# Side-chain replacements in a helical minibinder against an arthropod myosin alkali light chain

The target is the alkali light chain of myosin from an arthropod, a protein that in muscle supports the helical neck of the myosin heavy chain. The site poses a mixed chemical problem. Greasy and aromatic side chains offer a surface to bury, but acidic and basic residues are scattered among them, so a binder must fill the greasy parts while matching charge around them. The binder is a 94-residue bundle of five helices. Both the structures and the rankings are computed: a scoring model judged model-generated interfaces, and nothing here was measured.

Target sequence: MAADLSGKDVERAQFVFSIYDSDGTGAVDCCELGGVLRALNLNPTCATIEKLGGTKKKGEKKLTLDEFLPIFSACKKDKDQGVYEDFLECLKLYDKAENGTMLGAELSHTLLSLGERLEDKEVDEVLKDCLDPEDDEGMVQYVPFLKKLMAA

Starting binder, the first parent: SSEALVRRGREALRAGDLARAKELAEEIVARNPGNRRYADLAIEIFNRAVRREVDPEYIRALFERAHELKDSPDRAERRRALALFALAELKENQ

This is the structural model for those sequences.
């Protein structure tokens, strides 16, 4: 049983699983396993998907939700998986124009507030390396910032 | 129309009405069985709503993980700690 999944994780899994269960049979084809995991904002390699029970051909094997949840839990145990997507969604809340920008002052404020938790050196390096100069309206593009910060 | 449902789902996300956004995503799926395009749109709305919800246990786990990494001799791990602290602060302030 996937006891380390939160209620929110299970809720997301139930929704995505129901969409991929196109026949309404309570089971999803294992050839769809990678798609289900990616819809849950996980990014397993093809080798990982195969190790977890993914198949290449439709009709070889099906999974119920109960069989899927331990697979989801196992894939999720890769620490920090999904952090980029969570962070991105938080930053989108500051993007009122929905154009990929936010007030640089708000982002800087968040980073500077970390001085109580981290050495000033660590915060200063991120401000220097990751945060682009503000445009004429005080805005910064947060996707490039986040990509630099996460250094994927 | 289903396009109107997608628009309303996105409007609900902007307004912070996360329960409504999830309901609209479910309705998009219900009205469009087997339609992959609308399924993908519904999944996007649903997942965004779930990720925006405040979860104190998740926030605590982010802080705990960040504290594990903050003094690492590895620069990449220290930067990851900063990212986790920043994310936790953003979620806590919502």
């Amino acid at each position: 049983m996937a006891a380390d999944l939160s209620g929110k994780d299970v809720e997301r899994a139930q929704f995505v699983f129901s969409i991929y269960d196109s026949d309404g049979t309570g089971a999803v084809d294992c050839c769809e396993l990678g798609g289900v995991l990616r819809a849950l904002n996980l990014n397993p390699t093809c080798a990982t998907i195969e190790k977890l029970g993914g198949t290449k051909k439709k009709g070889e094997k099906k999974l119920t939700l109960d069989e899927f949840l331990p697979i989801f839990s196992a894939c999720k145990k890769d620490k920090d998986q999904g952090v980029y997507e969570d962070f991105l969604e938080c930053l989108k809340l500051y993007d009122k124009a929905e154009n990929g920008t936010m007030l640089g002052a708000e982002l800087s404020h968040t980073l500077l507030s970390l001085g109580e938790r981290l050495e000033d050196k660590e915060v200063d390096e991120v401000l220097k390396d990751c945060l682009d100069p503000e445009d004429d309206e005080g805005m910064v593009q947060y996707v490039p910032f986040l990509k630099k910060l996460m250094a994927a | 129309s289903s396009e109107a449902l997608v628009r309303r789902g996105r409007e609900a996300l902007r307004a912070g009405d996360l329960a409504r956004a999830k309901e609209l995503a479910e309705e998009i799926v219900a009205r469009n069985p087997g339609n992959r395009r609308y399924a993908d749109l519904a999944i996007e709305i649903f997942n965004r709503a779930v990720r925006r919800e405040v979860d104190p246990e998740y926030i605590r786990a982010l802080f705990e993980r960040a504290h594990e990494l903050k003094d690492s001799p590895d620069r990449a791990e220290r930067r990851r700690a900063l990212a986790l602290f920043a994310l936790a602060e953003l979620k806590e302030n919502q």

Each design below carries its replacements on the current parent, the highest-ranked design so far.

## 1. Glu26 to Arg and Arg80 to Lys

This design, with one replacement on helix 2 and one on helix 5, ranks higher than the parent and takes its place. Arg26 still lies against the target's Phe15, as Glu26 did. Lys80 keeps the salt bridge to the target's Asp80, presumably because it keeps the positive charge. Binder Arg65 now also touches Asp80. Such small changes in contact do not explain the gain.

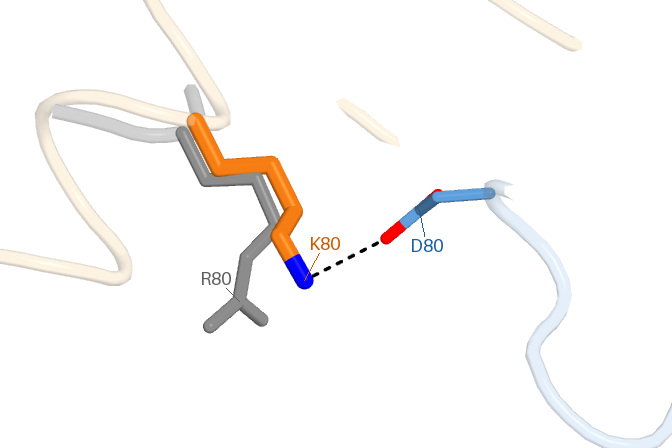
Arg80 to Lys beside target Asp80, with the old side chain gray, the new one orange and the target blue. Throughout, dashed lines are the polar contacts of just the one model drawn; only those that persist from model to model count as bonds in the text.

## 2. Glu68 to Met and Arg79 to Asn

The design ranks lower, and the parent stays. Residue 68, on helix 4, has no steady target contact before or after. On helix 5, Arg79 packs on the target's Val126 and forms a salt bridge with Asp129; Asn79 makes only faint contact with Val126 and Leu149. Asparagine is short and uncharged, which probably costs the salt bridge.

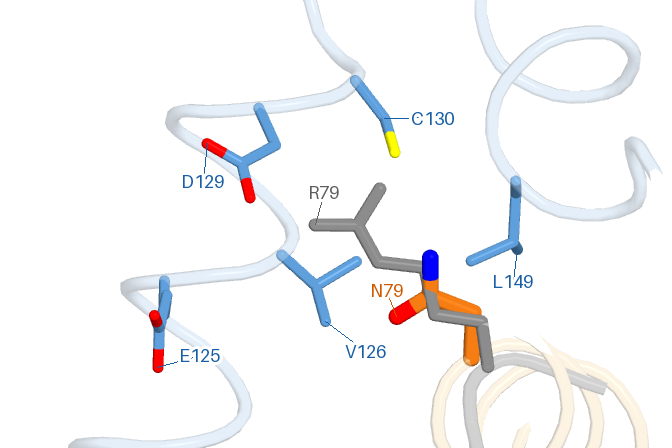
Arg79 to Asn, with target Glu125, Val126, Asp129, Cys130 and Leu149.

## 3. Glu53 to Tyr, Asp55 to Gln and Gln94 to Val

Together these loop replacements rank far lower, so the parent is kept. Glu53 sits near the like-charged Glu11 of the target, and Asp55 lightly touches Lys8; neither Tyr53 nor Gln55 finds a steady contact. At the far end of the chain, Val94 has a weaker hold on target Leu93 than Gln94 had. Binder Arg14 also loses its salt bridge to Glu98. The contacts do not show which replacement matters most.

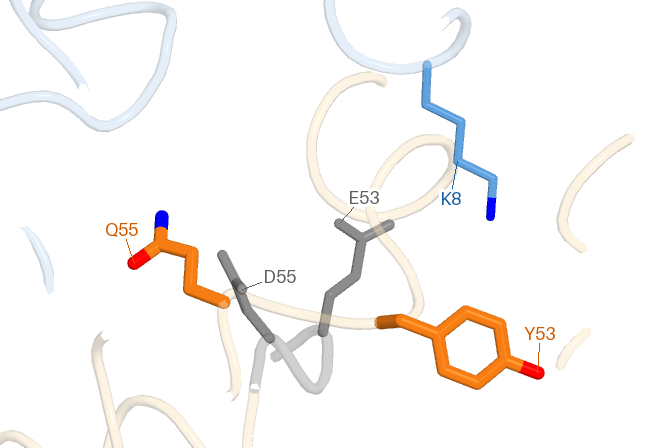
Glu53 to Tyr and Asp55 to Gln near target Lys8, with the old binder laid onto the new pose.

## 4. Arg48 to Tyr and Arg51 to His

This helix 3 pair ranks far lower and is not carried forward. In the parent, Arg48 forms a salt bridge with the target's Glu89. Arg51 forms one with Asp86, and its side chain hydrogen-bonds to the backbone of Gly82. Tyr48 packs on Glu89 and Leu93, while His51 touches only Arg12. The likely cost is lost positive charge against an acidic patch.

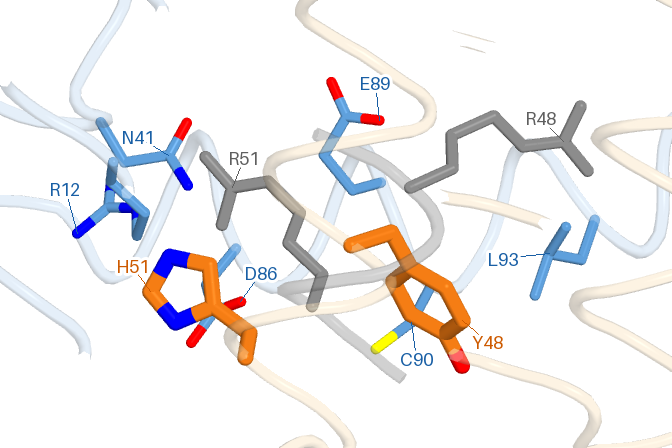
Arg48 to Tyr and Arg51 to His, with target Arg12, Asn41, Asp86, Glu89, Cys90 and Leu93, the old binder laid onto the new pose.

## 5. Arg48 to Glu and Arg51 to Lys

The same two positions, given different side chains, again rank far lower, and the parent remains. Glu48 now faces the target's Glu89, and repulsion between like charges is a plausible reason for the fall. Lys51 keeps its positive charge but loses the contacts with Asp86 and Gly82, keeping only a hydrogen bond from its backbone to Lys8.

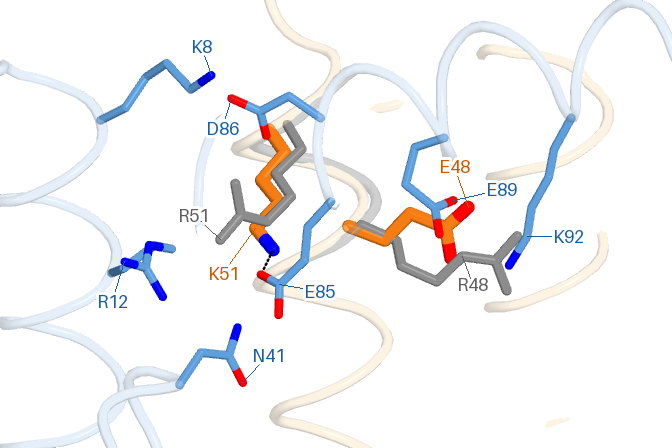
Arg48 to Glu and Arg51 to Lys, with target Lys8, Arg12, Asn41, Glu85, Asp86, Glu89 and Lys92.

## 6. Leu87 to Met and Leu90 to Lys

With both replacements on helix 5, the design ranks lower and the parent holds. Met87 keeps all of Leu87's target neighbors: Asp86, Phe87 and Cys90. Leu90 packs on Phe87, Cys90, Tyr94 and Thr110, whereas Lys90 touches only Leu93 and Tyr94. A charged side chain probably suits this greasy pocket poorly, though the pair was not separated.

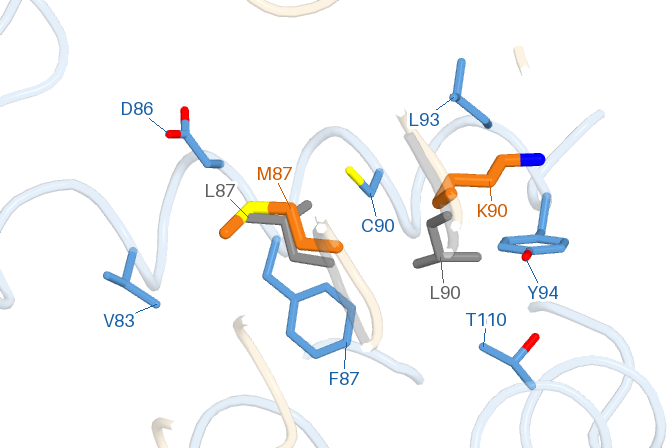
Leu87 to Met and Leu90 to Lys, with target Val83, Asp86, Phe87, Cys90, Leu93, Tyr94 and Thr110.

## 7. Phe46 to Tyr, Leu82 to Val and Glu89 to Lys

This design ranks level with the parent, which is retained. On helix 3, Tyr46 stays on the target's Phe15 but leaves Glu11. On helix 5, the smaller Val82 keeps Leu118 and Val126 while giving up Leu114, Val123 and Leu149. Lys89 loses Glu89's salt bridge with Arg117. Contacts are lost without a drop in rank, and the structures do not say why.

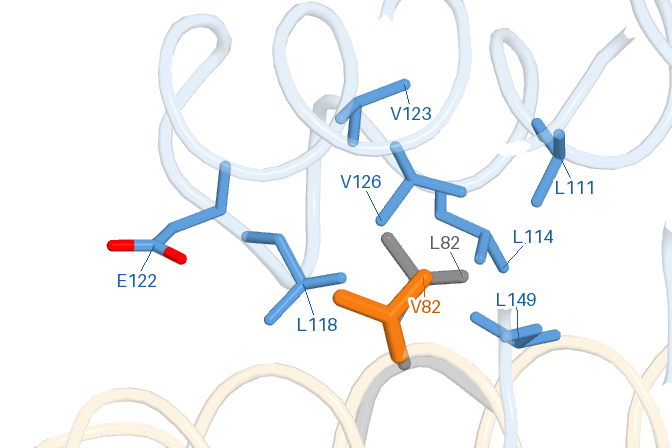
Leu82 to Val, with target Leu111, Leu114, Leu118, Glu122, Val123, Val126 and Leu149.

## 8. Phe46 to Tyr and Val50 to Ile

These helix 3 replacements rank lower, leaving the parent in place. Tyr46 packs on the target's Phe15 and Arg12 but no longer on Glu11. Ile50 keeps Lys8 and Arg12 and likewise leaves Glu11. The contacts barely change, so they give no firm reason for the result.

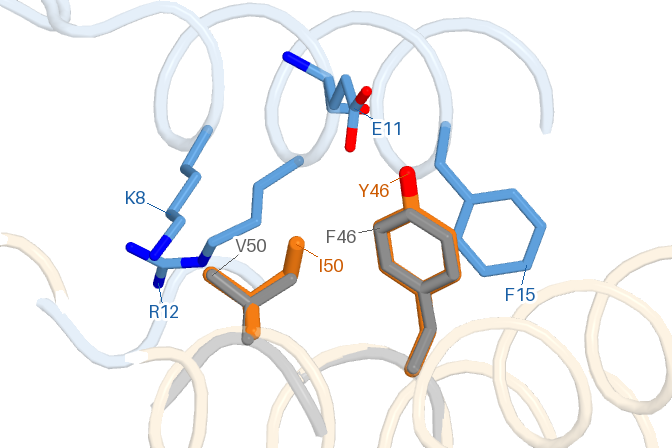
Phe46 to Tyr and Val50 to Ile, with target Lys8, Glu11, Arg12 and Phe15.

## 9. Phe63 to Arg and Leu90 to Met

Combining a helix 4 and a helix 5 replacement, this design ranks higher and becomes the new parent. Met90 keeps Leu90's contacts with the target's Phe87, Cys90, Tyr94 and Thr110 and adds Leu91; its greasy, flexible chain plausibly suits the pocket. Arg63 still packs on Arg117 despite the like charge, so its share in the gain is unclear.

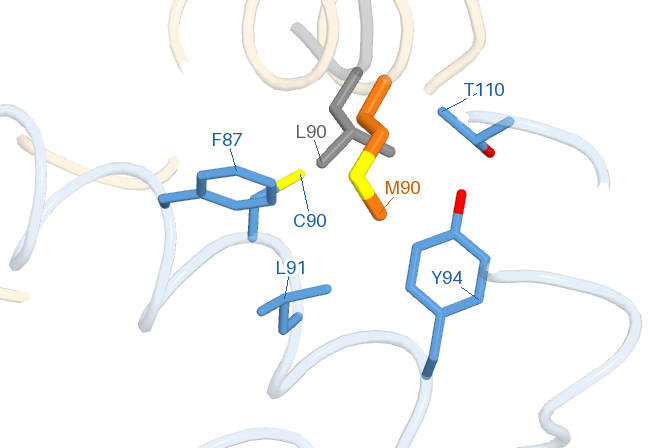
Leu90 to Met, with target Phe87, Cys90, Leu91, Tyr94 and Thr110.

## 10. Arg36 to Gln and Arg48 to Trp

On helix 3 once more, the design ranks far lower, and the parent is unchanged. Arg36 packs on and hydrogen-bonds to the target's Tyr20, which Gln36 only grazes. Trp48 packs on and hydrogen-bonds to Glu89 but cannot form Arg48's salt bridge, a likely part of the loss. Binder Arg52 also loses its salt bridge with Glu89.

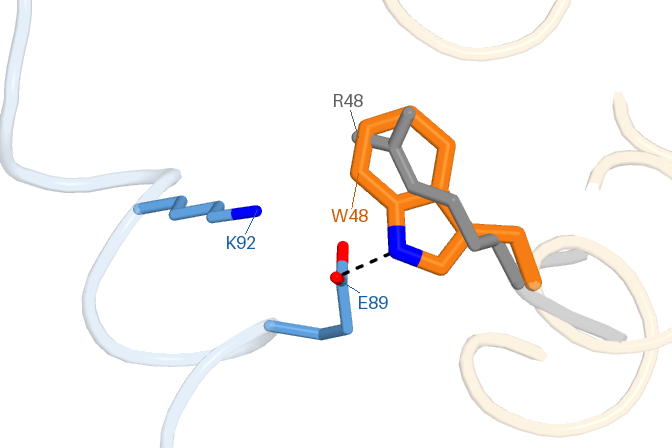
Arg48 to Trp, with target Glu89 and Lys92.

## 11. Arg52 to Glu and Leu84 to Met

The design ranks far lower and is set aside. On helix 3, Arg52 forms a salt bridge with the target's Glu89 and packs on Leu93; Glu52 has no steady contact, plausibly because its negative charge is unwelcome near Glu89. On helix 5, Met84 keeps Val83 and adds Asp80. Farther away, binder Ile43 loses its packing on Phe15 and Val16.

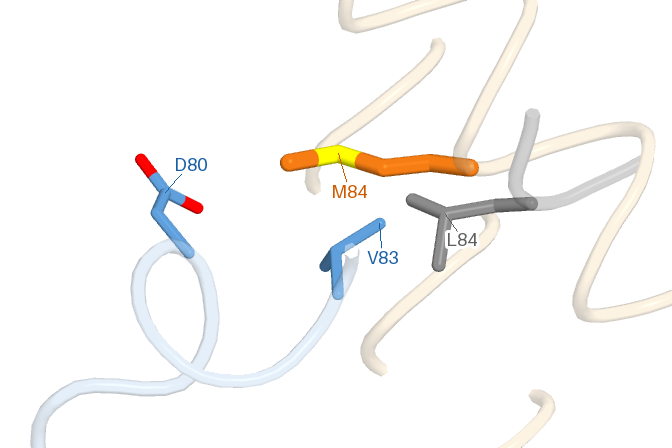
Leu84 to Met, with target Asp80 and Val83.

## 12. Arg79 to Phe and Gln94 to Trp

This more aromatic design ranks far lower, so the parent stands. Phe79 packs on the target's Glu125, Val126, Asp129, Cys130 and Leu149, yet Arg79's salt bridges with Glu125 and Asp129 are gone. Trp94 keeps Leu93 and adds Cys90. Greater packing apparently does not repay the lost charge pairing.

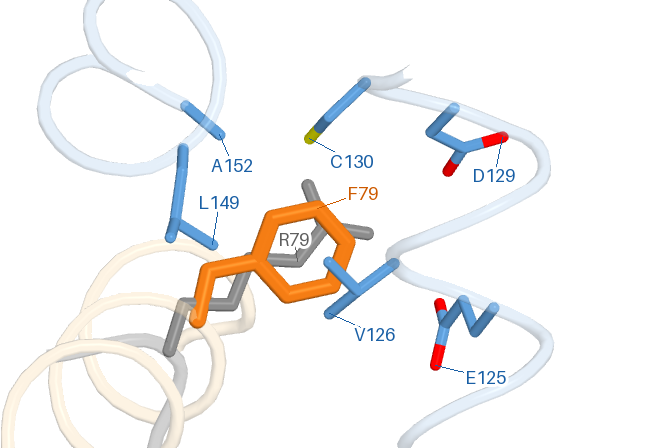
Arg79 to Phe, with target Glu125, Val126, Asp129, Cys130, Leu149 and Ala152.

## 13. Leu82 to Val, Ala83 to Lys and Lys91 to Phe

These three helix 5 replacements rank higher, and the design becomes the parent. Val82 packs on the target's Val123, Val126 and Leu127. Lys83 packs on Leu149 and Met150, and its side chain hydrogen-bonds to the backbone of Met150. Lys91 sits near the like-charged Lys8, while Phe91 packs on Cys90; removing that charge clash may help. The three effects were not separated.

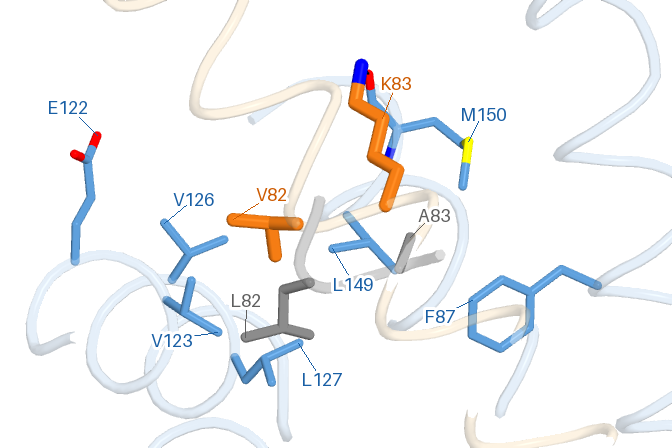
Leu82 to Val and Ala83 to Lys, with target Phe87, Glu122, Val123, Val126, Leu127, Leu149 and Met150.

## 14. Arg51 to Glu and Glu53 to Asp

The design ranks far lower and the parent is kept. The model offers no trustworthy placement, so new contacts cannot be read. In the parent, Arg51 forms a salt bridge with the target's Asp86, and its side chain hydrogen-bonds to Asn41 and the backbone of Gly82. Glu53 hydrogen-bonds to Lys8 through its own backbone. Glu51 would probably be repelled by the acidic Glu85, Asp86 and Glu89.

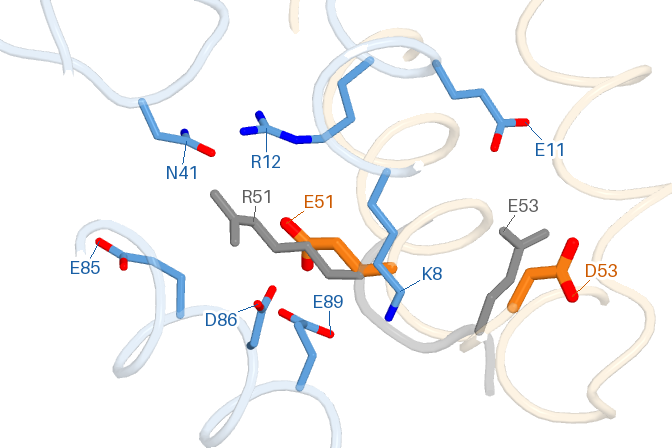
Arg51 to Glu and Glu53 to Asp, with target Lys8, Glu11, Arg12, Asn41, Glu85, Asp86 and Glu89, the variant laid onto the earlier design's pose.

## 15. Val29 to Leu, Ala42 to Leu and Tyr58 to Lys

Spread over helices 2, 3 and 4, these replacements rank far lower and are not adopted. Again the modelled placement is too uncertain to read. In the parent, Val29 packs on the target's Phe15 and Ile19, and Ala42 on Phe15. Tyr58 packs on Ser6, Lys8 and Asp86, with a hydrogen bond to Asp86. Lysine at 58 would put like charge beside Lys8, one possible cost among three changes.

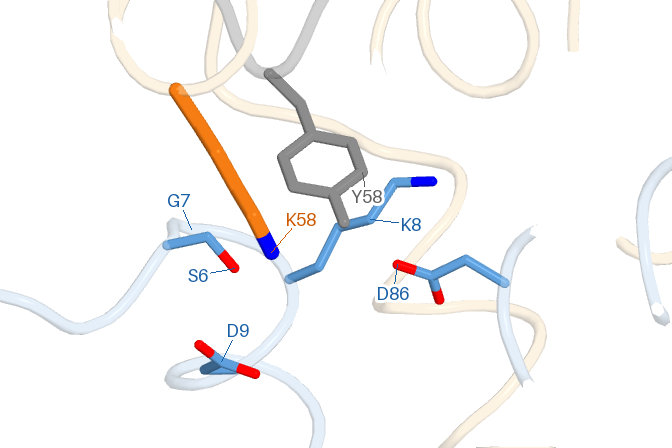
Tyr58 to Lys, with target Ser6, Gly7, Lys8, Asp9 and Asp86, the variant laid onto the earlier design's pose.

## The highest-ranked design

The best design overall is the one from section 13, which ranks far higher than the starting binder. It carries Arg26, Arg63, Lys80, Val82, Lys83, Met90 and Phe91.

Its sequence: SSEALVRRGREALRAGDLARAKELAREIVARNPGNRRYADLAIEIFNRAVRREVDPEYIRALRERAHELKDSPDRAERRKAVKLFALAEMFENQ

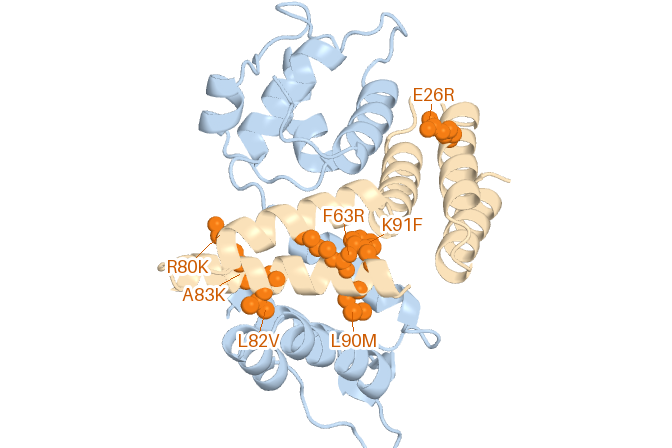
The whole complex, target pale blue and binder pale orange, with the side chains that differ from the start as orange spheres.

## What this target wants from a binder

The predictions favor arginines on helix 3 facing the target's acidic patch: Arg48 and Arg52 toward Glu89, and Arg51 toward Asp86. Every replacement tried at these positions ranks far lower, although each came with another change. Lysine at 51 fares no better, so positive charge alone may not be enough there. Arg79 also seems worth keeping near Glu122, Glu125 and Asp129, since neither Asn nor Phe holds its rank.

Position 90 favors an uncharged, greasy side chain against Phe87 and Tyr94: Met appears in a gain, Lys in a loss. Position 82 tolerates Val, and Phe91 and Lys83 belong to a favored combination. Val29, Ala42, Ile43 and Phe46 cover the greasy patch around Phe15; added bulk at 29 and 42 appears only in a design that falls far, so it remains a risk rather than a proven fault.

What to avoid, on these predictions, is acidic residues facing Glu89 or Asp86, lysine in the pocket at 90, and trading a salt bridge for aromatic surface.